# Side-chain substitutions in a minibinder against a CHAD domain-containing protein

The target is a CHAD domain-containing protein from the FCB group of bacteria, possibly a single domain of the full protein. Its site is a largely helical surface that combines aromatic and aliphatic side chains with several charged ones. The binder is a 63-residue miniprotein that meets this surface mainly through two helices.

Target sequence: MALDATGTVPLDYSLKLEIKFPGGLPSRKATVAILRHLTSVMRANEEGIKADLDREFLHDFRVAVRKVRSALAQIKGVFPPEFTAQFRTDMASIGRSTNRLSDLDVYLLNREEYVELVPEHLRPGVDTLFSYLTSARKRKKGRVKRYLNNAAYRDTISHWE

Starting binder sequence: SNMTKKELKENMAKQMIETAEELMAAGKATKEHLELWLVMINLGEPTERSEKVKAQIRKELAK

Here is the predicted structure of the unmutated complex.
């Protein structure tokens, strides 16, 4: 008995076959549990994002989205191809819909670095820039809140729970 | 410590390019802002988009 050395079969004769079975129920069951957990993490952070309570809610939401996308890119034979493709498409769309707000959070966190990079006589302009970025974040937050309340998003997330 | 100084500068330049385009189109650029915007856009690597924006900023400064 041996693990399949190239990442295909690792164990004894039984374990080798178990690792290679098409539609292996224990592997599918574990994969479903992981994906459902990650989706529940997304759901748990929705209210915090909408209420703008702490930027960590959006961060944690997006980490879960990235982990789902990573898992879907790596699995083979666990689900029908159309199921996997739709799941990947839906998660990518969710990621894109929150990208700008996430980018603005990162930019606003770097205010002190901006101040350090500019000559003193230009620093009043940094204040004006960051006032603009703060306003842009507020507008994008409103769009993300509406997105998370939208029926299309709600149907999508319910489908994958 | 996760983001390198280069990555930080590129991200700042990217955001500044977008902001400069928006504010100039809205007629809200002042000469104080234009000089700052050039400094910040120059933190990143030149691209066709960034060179266009810098050229427009220099044109506004010359007024």
């Amino acid at each position: 008995m041996a693990l399949d050395a190239t990442g295909t079969v690792p164990l004894d004769y039984s374990l080798k076959l178990e690792i290679k079975f098409p539609g292996g129920l224990p592997s599918r069951k574990a994969t479903v549990a992981i994906l459902r957990h990650l989706t529940s993490v997304m759901r748990a952070n929705e209210e915090g994002i909408k209420a703008d309570l702490d930027r960590e809610f959006l961060h944690d939401f997006r980490v879960a989205v990235r982990k789902v996308r990573s898992a879907l890119a790596q699995i083979k034979g666990v689900f029908p191809p159309e199921f996997t493709a739709q799941f990947r498409t839906d998660m990518a769309s969710i990621g894109r819909s929150t990208n700008r707000l996430s980018d603005l959070d990162v930019y606003l966190l770097n205010r002190e670095e901006y101040v350090e990079l500019v000559p003193e006589h230009l620093r009043p302009g940094v204040d004006t820039l960051f006032s603009y970025l703060t306003s842009a974040r507020k507008r994008k937050k409103g769009r993300v809140k509406r997105y998370l309340n939208n029926a299309a998003y709600r149907d999508t997330i319910s489908h994958w729970e | 410590s996760n983001m390198t100084k280069k990555e930080l500068k590129e991200n700042m330049a990217k955001q500044m390019i977008e902001t400069a385009e928006e504010l100039m189109a809205a007629g809200k650029a002042t000469k104080e802002h234009l000089e700052l915007w050039l400094v910040m856009i120059n933190l990143g690597e030149p691209t066709e988009r960034s060179e266009k924006v810098k050229a427009q900023i220099r044109k506004e400064l010359a007024k």

All structures and binding outcomes here are computed predictions, and none is measured in an assay. Each design is built on and compared with the reference, meaning the best design up to that point.

## The margins of the binder helices

The first design carries His33Asn in binder helix 2, where the histidine rests against target Thr128. The predicted verdict is improved binding. Asn33 only grazes target Gly125 and Thr128, so the contacts offer no clear explanation. Asn33 is carried forward.

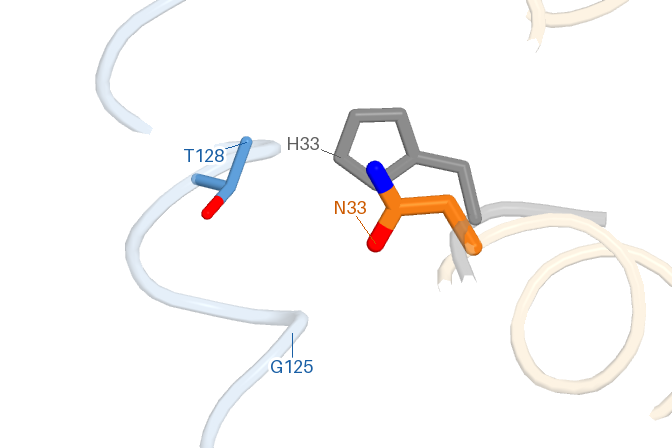
His33Asn near target Gly125 and Thr128, with the old binder laid onto the new pose, the old side chain in gray, the new one in orange and target residues in blue. Here and below, any dashes link polar atoms that lie close in one sampled model; a bond that most other predictions lack is treated as absent in the text.

Consider Lys14Val in helix 1, where the lysine has no persistent contact with the target. Predicted affinity is neither raised nor lowered. The valine makes no lasting contact either, which probably explains the tolerance, and the reference keeps Lys14.

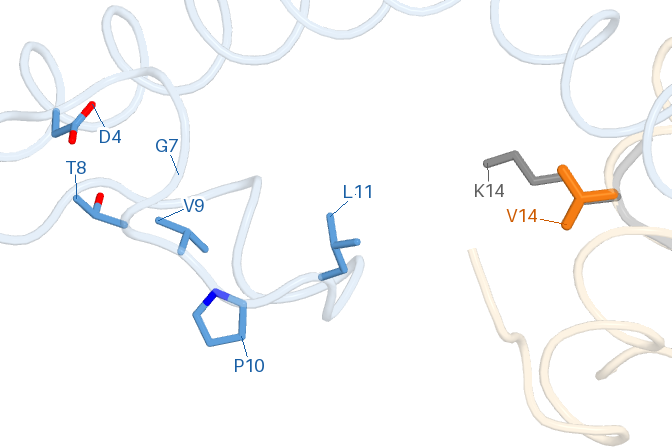
Lys14Val, with target Asp4, Gly7, Thr8, Val9, Pro10 and Leu11.

## Helix 1 along the target's tyrosines

Met16Gln + Glu22Arg alters two helix 1 residues. Met16 lies against target Leu129, while Glu22 forms a salt bridge with target Arg100 and a hydrogen bond with Tyr132. In the prediction, the pair seems to hurt binding. Gln16 trades its nonpolar contact for a hydrogen bond to target Tyr107. Arg22 still bonds to Tyr132, but loses the salt bridge and sits near the like-charged target Arg139. Either change could be responsible, and neither is kept.

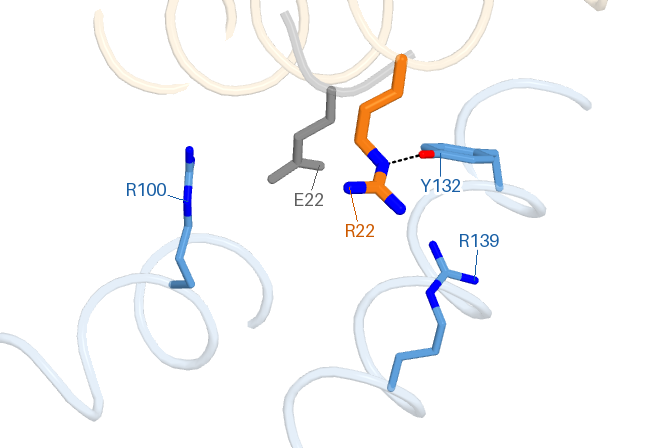
Glu22Arg, with target Arg100, Tyr132 and Arg139.

Gln15Val replaces a helix 1 glutamine that hydrogen bonds to target Arg100 and touches Asp103 and Tyr107. Set against the reference, its predicted binding is far superior. Val15 retains the Asp103 and Tyr107 contacts, adds target Leu133, and bonds to Arg100 through a backbone hydrogen bond. Nearby, binder Asn11 gains a hydrogen bond to the backbone of target Asp103 and a contact with Val106, and binder Lys14 now reaches Asp103. A compact nonpolar side chain probably lets this stretch of helix seat more snugly. Val15 joins the reference.

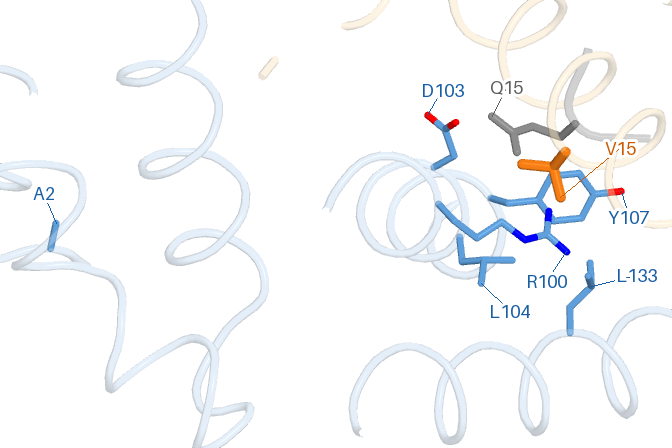
Gln15Val, with target Arg100, Asp103, Leu104, Tyr107 and Leu133.

Met12Phe changes a helix 1 residue nestled among target Tyr107, Tyr114 and Leu117. It leaves the modelled binder no more or less sticky toward the target. The ring keeps those partners and adds target Asn110 and Glu113, while binder Met40 loses touch with target Leu129. The gains and loss may offset each other, and Met12 stays.

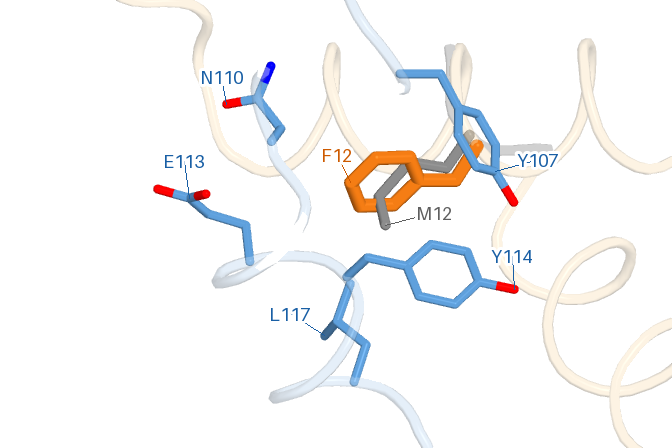
Met12Phe, with target Tyr107, Asn110, Glu113, Tyr114 and Leu117.

## The binder's N-terminal loop

Asn2Lys falls in the opening loop, at a residue with no stable target contact. The predicted interaction is preserved. Lys2 also stays clear of the target, so its charge presumably has little to act on. Asn2 is retained.

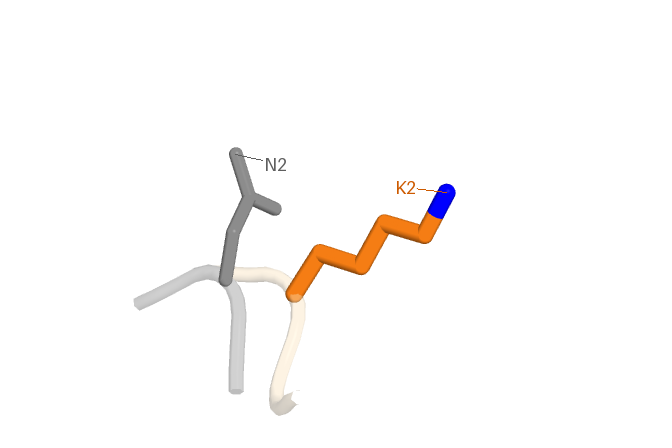
Lys2 and the asparagine it replaces in Asn2Lys, with no target residue close enough to be drawn.

## Around target Arg100 and Tyr132

Glu22Lys replaces the glutamate that pairs with target Arg100 and hydrogen bonds to Tyr132. The computed verdict is reduced binding. Lys22 makes neither interaction and brings a positive charge close to target Arg100 and Arg143. Together with the Arg22 design, this suggests that a basic residue is poorly suited to this arginine-rich patch. Glu22 remains.

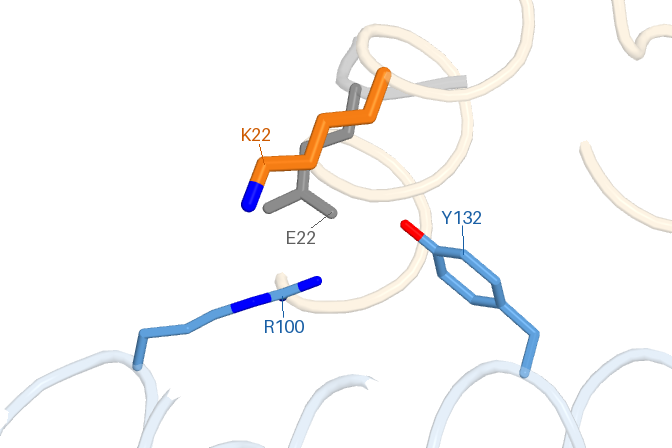
Glu22Lys, with target Arg100 and Tyr132.

Val15Glu puts an acid in place of the valine that contacts target Arg100, Asp103, Tyr107 and Leu133. Relative to the reference, predicted affinity is sharply lowered. Glu15 forms a salt bridge with Arg100 and still touches Tyr107, but gives up Asp103 and Leu133. Binder Asn11 loses its hold on target Asp103 and Val106, and binder Met3 also leaves Val106. The salt bridge apparently cannot repay the lost packing and the cost of placing a charge in partly nonpolar surroundings. Val15 stays.

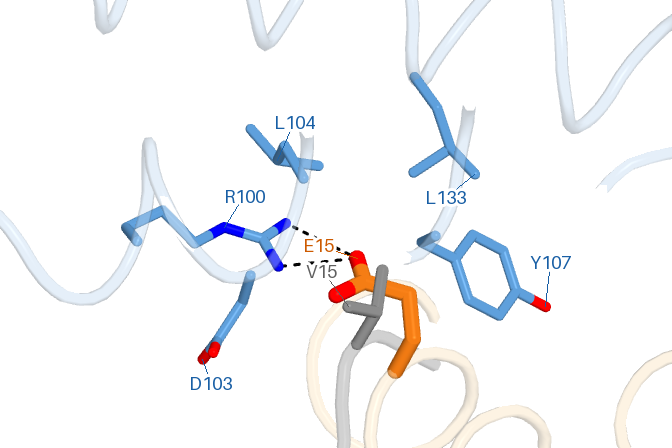
Val15Glu, with target Arg100, Asp103, Leu104, Tyr107 and Leu133.

Glu18Leu removes a helix 1 acid that lies along target Arg100 and forms a salt bridge with it, while sitting near the like-charged Asp103. The substitution appears to harm predicted binding. Leu18 still touches Arg100 but cannot pair with its charge. The salt bridge is probably worth more than relief from Asp103, so Glu18 is kept.

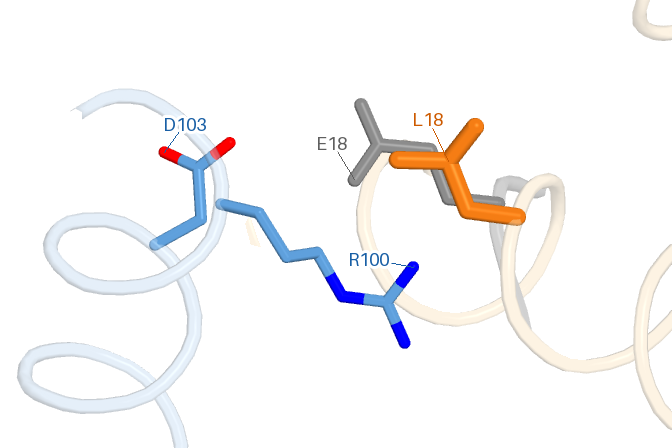
Glu18Leu, with target Arg100 and Asp103.

Leu23Ser changes the helix 1 leucine that leans on target Tyr132. Its modelled binding proves far inferior to that of the reference. Ser23 hardly reaches the ring. In helix 2, binder Glu35 loses its hydrogen bond to target His121, and binder Leu36 shifts a contact from target Val126 to Leu129. The leucine likely both covers the tyrosine and helps position helix 2, and it is retained.

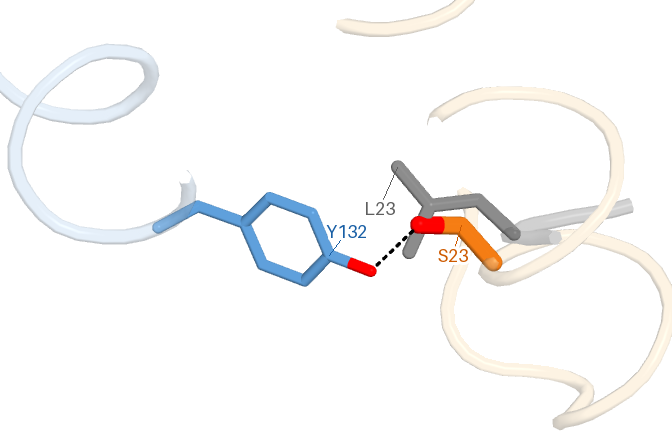
Leu23Ser, with target Tyr132.

Glu18Asp shortens the acid that packs and pairs with target Arg100. The binder is predicted to hold the target about as well as before. Asp18 loses the packing but keeps the salt bridge, and remains near target Asp103. Read alongside Leu18, this implies that charge matters more than length here. The reference keeps Glu18.

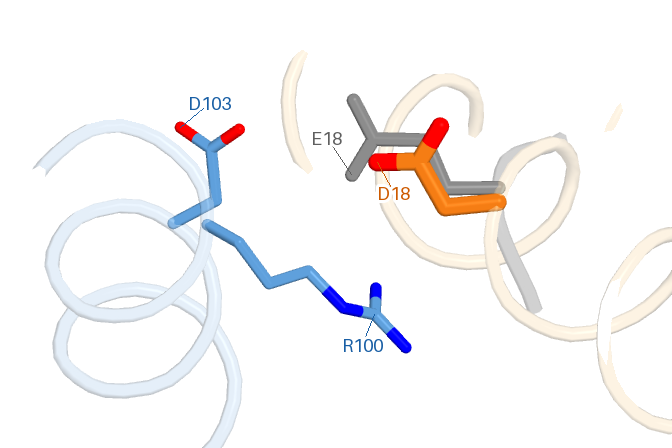
Glu18Asp, with target Arg100 and Asp103.

Val15Ala trims the side chain set among target Arg100, Asp103, Tyr107 and Leu133. The predicted interaction is greatly weakened. Ala15 touches only Tyr107, and binder Asn11 loses its hydrogen bond to the backbone of target Asp103. A methyl group is probably too small to fill the space, so Val15 is retained.

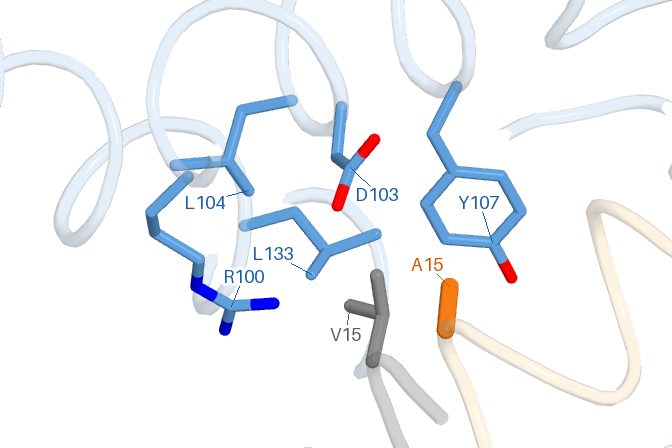
Val15Ala, with target Arg100, Asp103, Leu104, Tyr107 and Leu133.

## Across both helices and the target's nonpolar face

Val15Trp + Glu35Ala combines a change at the same valine, beside target Tyr107 and Leu133, with one in helix 2, where Glu35 hydrogen bonds to target His121 and touches Leu122. The predicted verdict is much reduced binding. Trp15 spreads over target Tyr107, Tyr114, Leu129, Phe130 and Leu133, while Ala35 has no lasting contact. The whole binder shifts, losing contacts from its Met3, Leu8 and Asn11 to target Val106, Asn110 and Asp103, respectively. The bulky indole may force this move, although its effect cannot be separated from that of Ala35. Both substitutions are dropped.

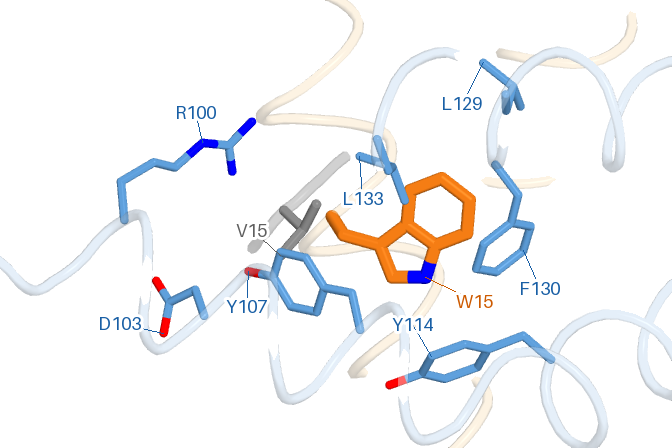
Val15Trp, with target Arg100, Asp103, Tyr107, Tyr114, Leu129, Phe130 and Leu133.

Consider Met3Phe + Met40Gln. Met3, in the N-terminal loop, touches target Val106, and Met40, in helix 2, touches target Leu129. Predicted affinity is raised. Phe3 maintains the Val106 contact, and Gln40 hydrogen bonds to target Tyr107. Binder Met16 also gains contact with Tyr107 and binder Leu36 takes up Leu129, although the bond from binder Glu35 to target His121 is lost. An amide suits a tyrosine hydroxyl and the ring may cover Val106 well, but neither substitution can be credited alone. Both enter the reference.

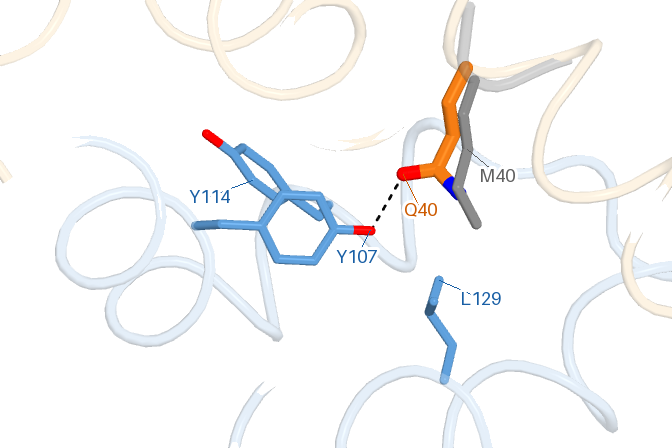
Met40Gln, with target Tyr107, Tyr114 and Leu129.

Thr19Tyr + Leu43Ile involves both helices. Thr19 hydrogen bonds to target Arg100 and rests on Tyr132, whereas Leu43 only brushes target Leu117. The pair seems neutral for predicted binding. Tyr19 reaches target Leu104, Leu133, Ala136 and Lys140, but the threonine's hydrogen bond and binder Glu22's salt bridge to Arg100 disappear. Ile43 remains marginal. New packing may balance the lost polar interactions, and the reference is unchanged.

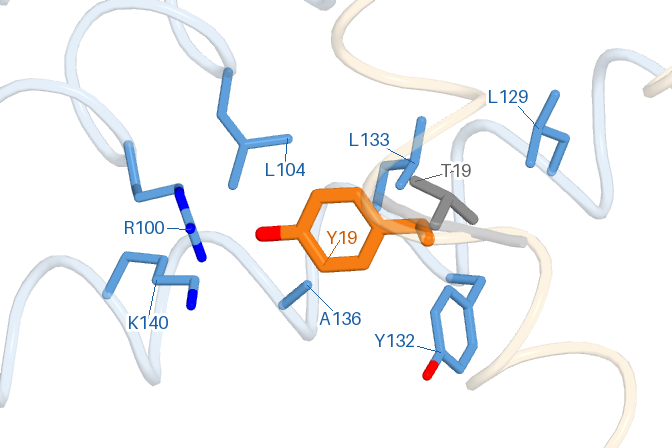
Thr19Tyr, with target Arg100, Leu104, Tyr132, Leu133, Ala136 and Lys140.

Leu36Ala shortens a helix 2 residue that fits against target Val118, Gly125, Val126 and Leu129. Compared with the reference, its computed binding is inferior. Ala36 only skims target Leu122, and binder Val39 loses its contact with that residue. This hydrophobic patch probably needs a larger side chain to cover it, so Leu36 stays.

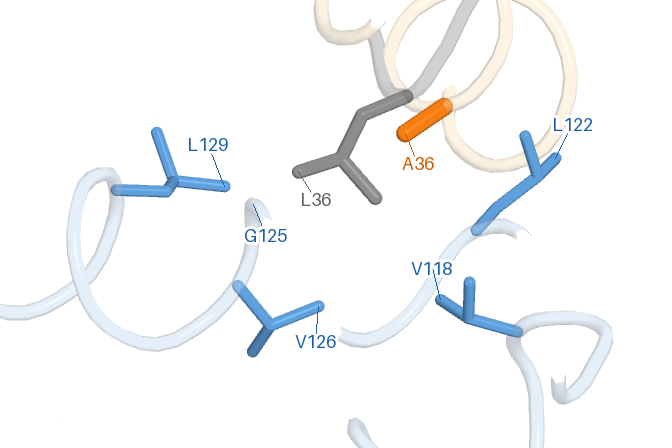
Leu36Ala, with target Val118, Leu122, Gly125, Val126 and Leu129.

Asn11Phe + Val15Leu changes residues a turn apart on helix 1. Asn11 hydrogen bonds to target Tyr114 and to the backbone at Asp103 and Tyr107, and it touches Val106. Val15 contacts target Arg100, Asp103, Tyr107 and Leu133. The pair renders the modelled binder far less sticky toward the target. Phe11 keeps only the Val106 contact. Leu15 preserves the valine's packing and adds target Leu104, but lacks the backbone hydrogen bond to Arg100. Lost hydrogen bonds and added bulk are both plausible causes, and neither substitution is kept.

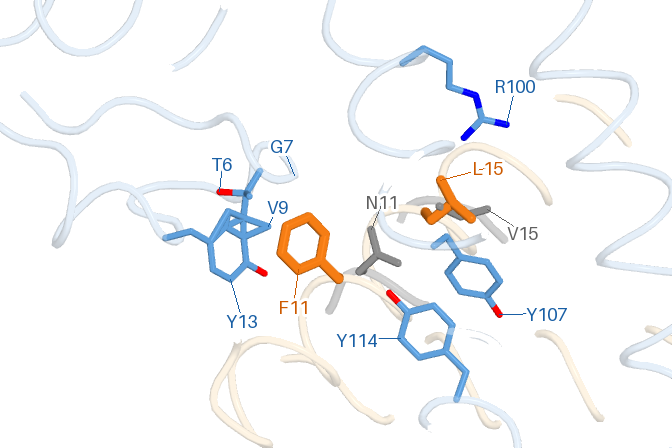
Asn11Phe + Val15Leu, with target residues including Tyr13, Arg100, Tyr107 and Tyr114.

## The resulting complex

The best design overall carries Met3Phe + Gln15Val + His33Asn + Met40Gln. It is predicted to bind far better than the starting design, and its interface is modelled with confidence.

Final binder sequence: SNFTKKELKENMAKVMIETAEELMAAGKATKENLELWLVQINLGEPTERSEKVKAQIRKELAK

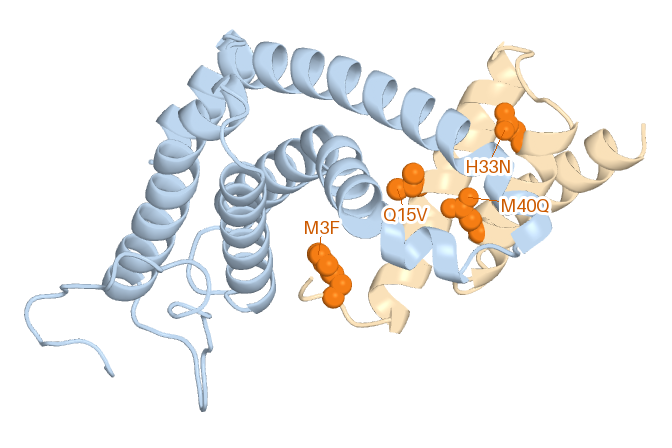
The whole final complex, with the target in pale blue, the binder in pale orange and side chains that differ from the start as orange spheres.

## What the predictions favor against this target

The predictions favor a compact, branched, nonpolar side chain at binder position 15, against target Asp103, Tyr107 and Leu133. Valine does best of those tried. Glutamine, glutamate and alanine all fare much worse, as do the designs with tryptophan or leucine, though each of those two includes a second substitution.

Substantial hydrophobic side chains are favored elsewhere: Leu23 against target Tyr132, Leu36 over target Val118, Gly125, Val126 and Leu129, and methionine or phenylalanine at position 12 beside target Tyr107 and Tyr114. Binder Met16 adds packing against target Tyr107, Leu129 and Leu133.

Target Arg100 is best met by acids, with glutamate or aspartate at binder position 18 and glutamate at 22. Binder Asn11 and Gln40 supply hydrogen bonds around target Tyr107, although neither is tested alone, and Gln40 is favored only in combination with Phe3. Asn33 is preferred to histidine for unclear reasons, while positions 2 and 14 tolerate the substitutions tried.

The predictions argue against positive charge at binder position 22, removing the acid at 18, small residues at 15, 23 or 36, and a charge at 15 even when it forms a salt bridge. A larger side chain that touches more of the target does not by itself improve predicted binding.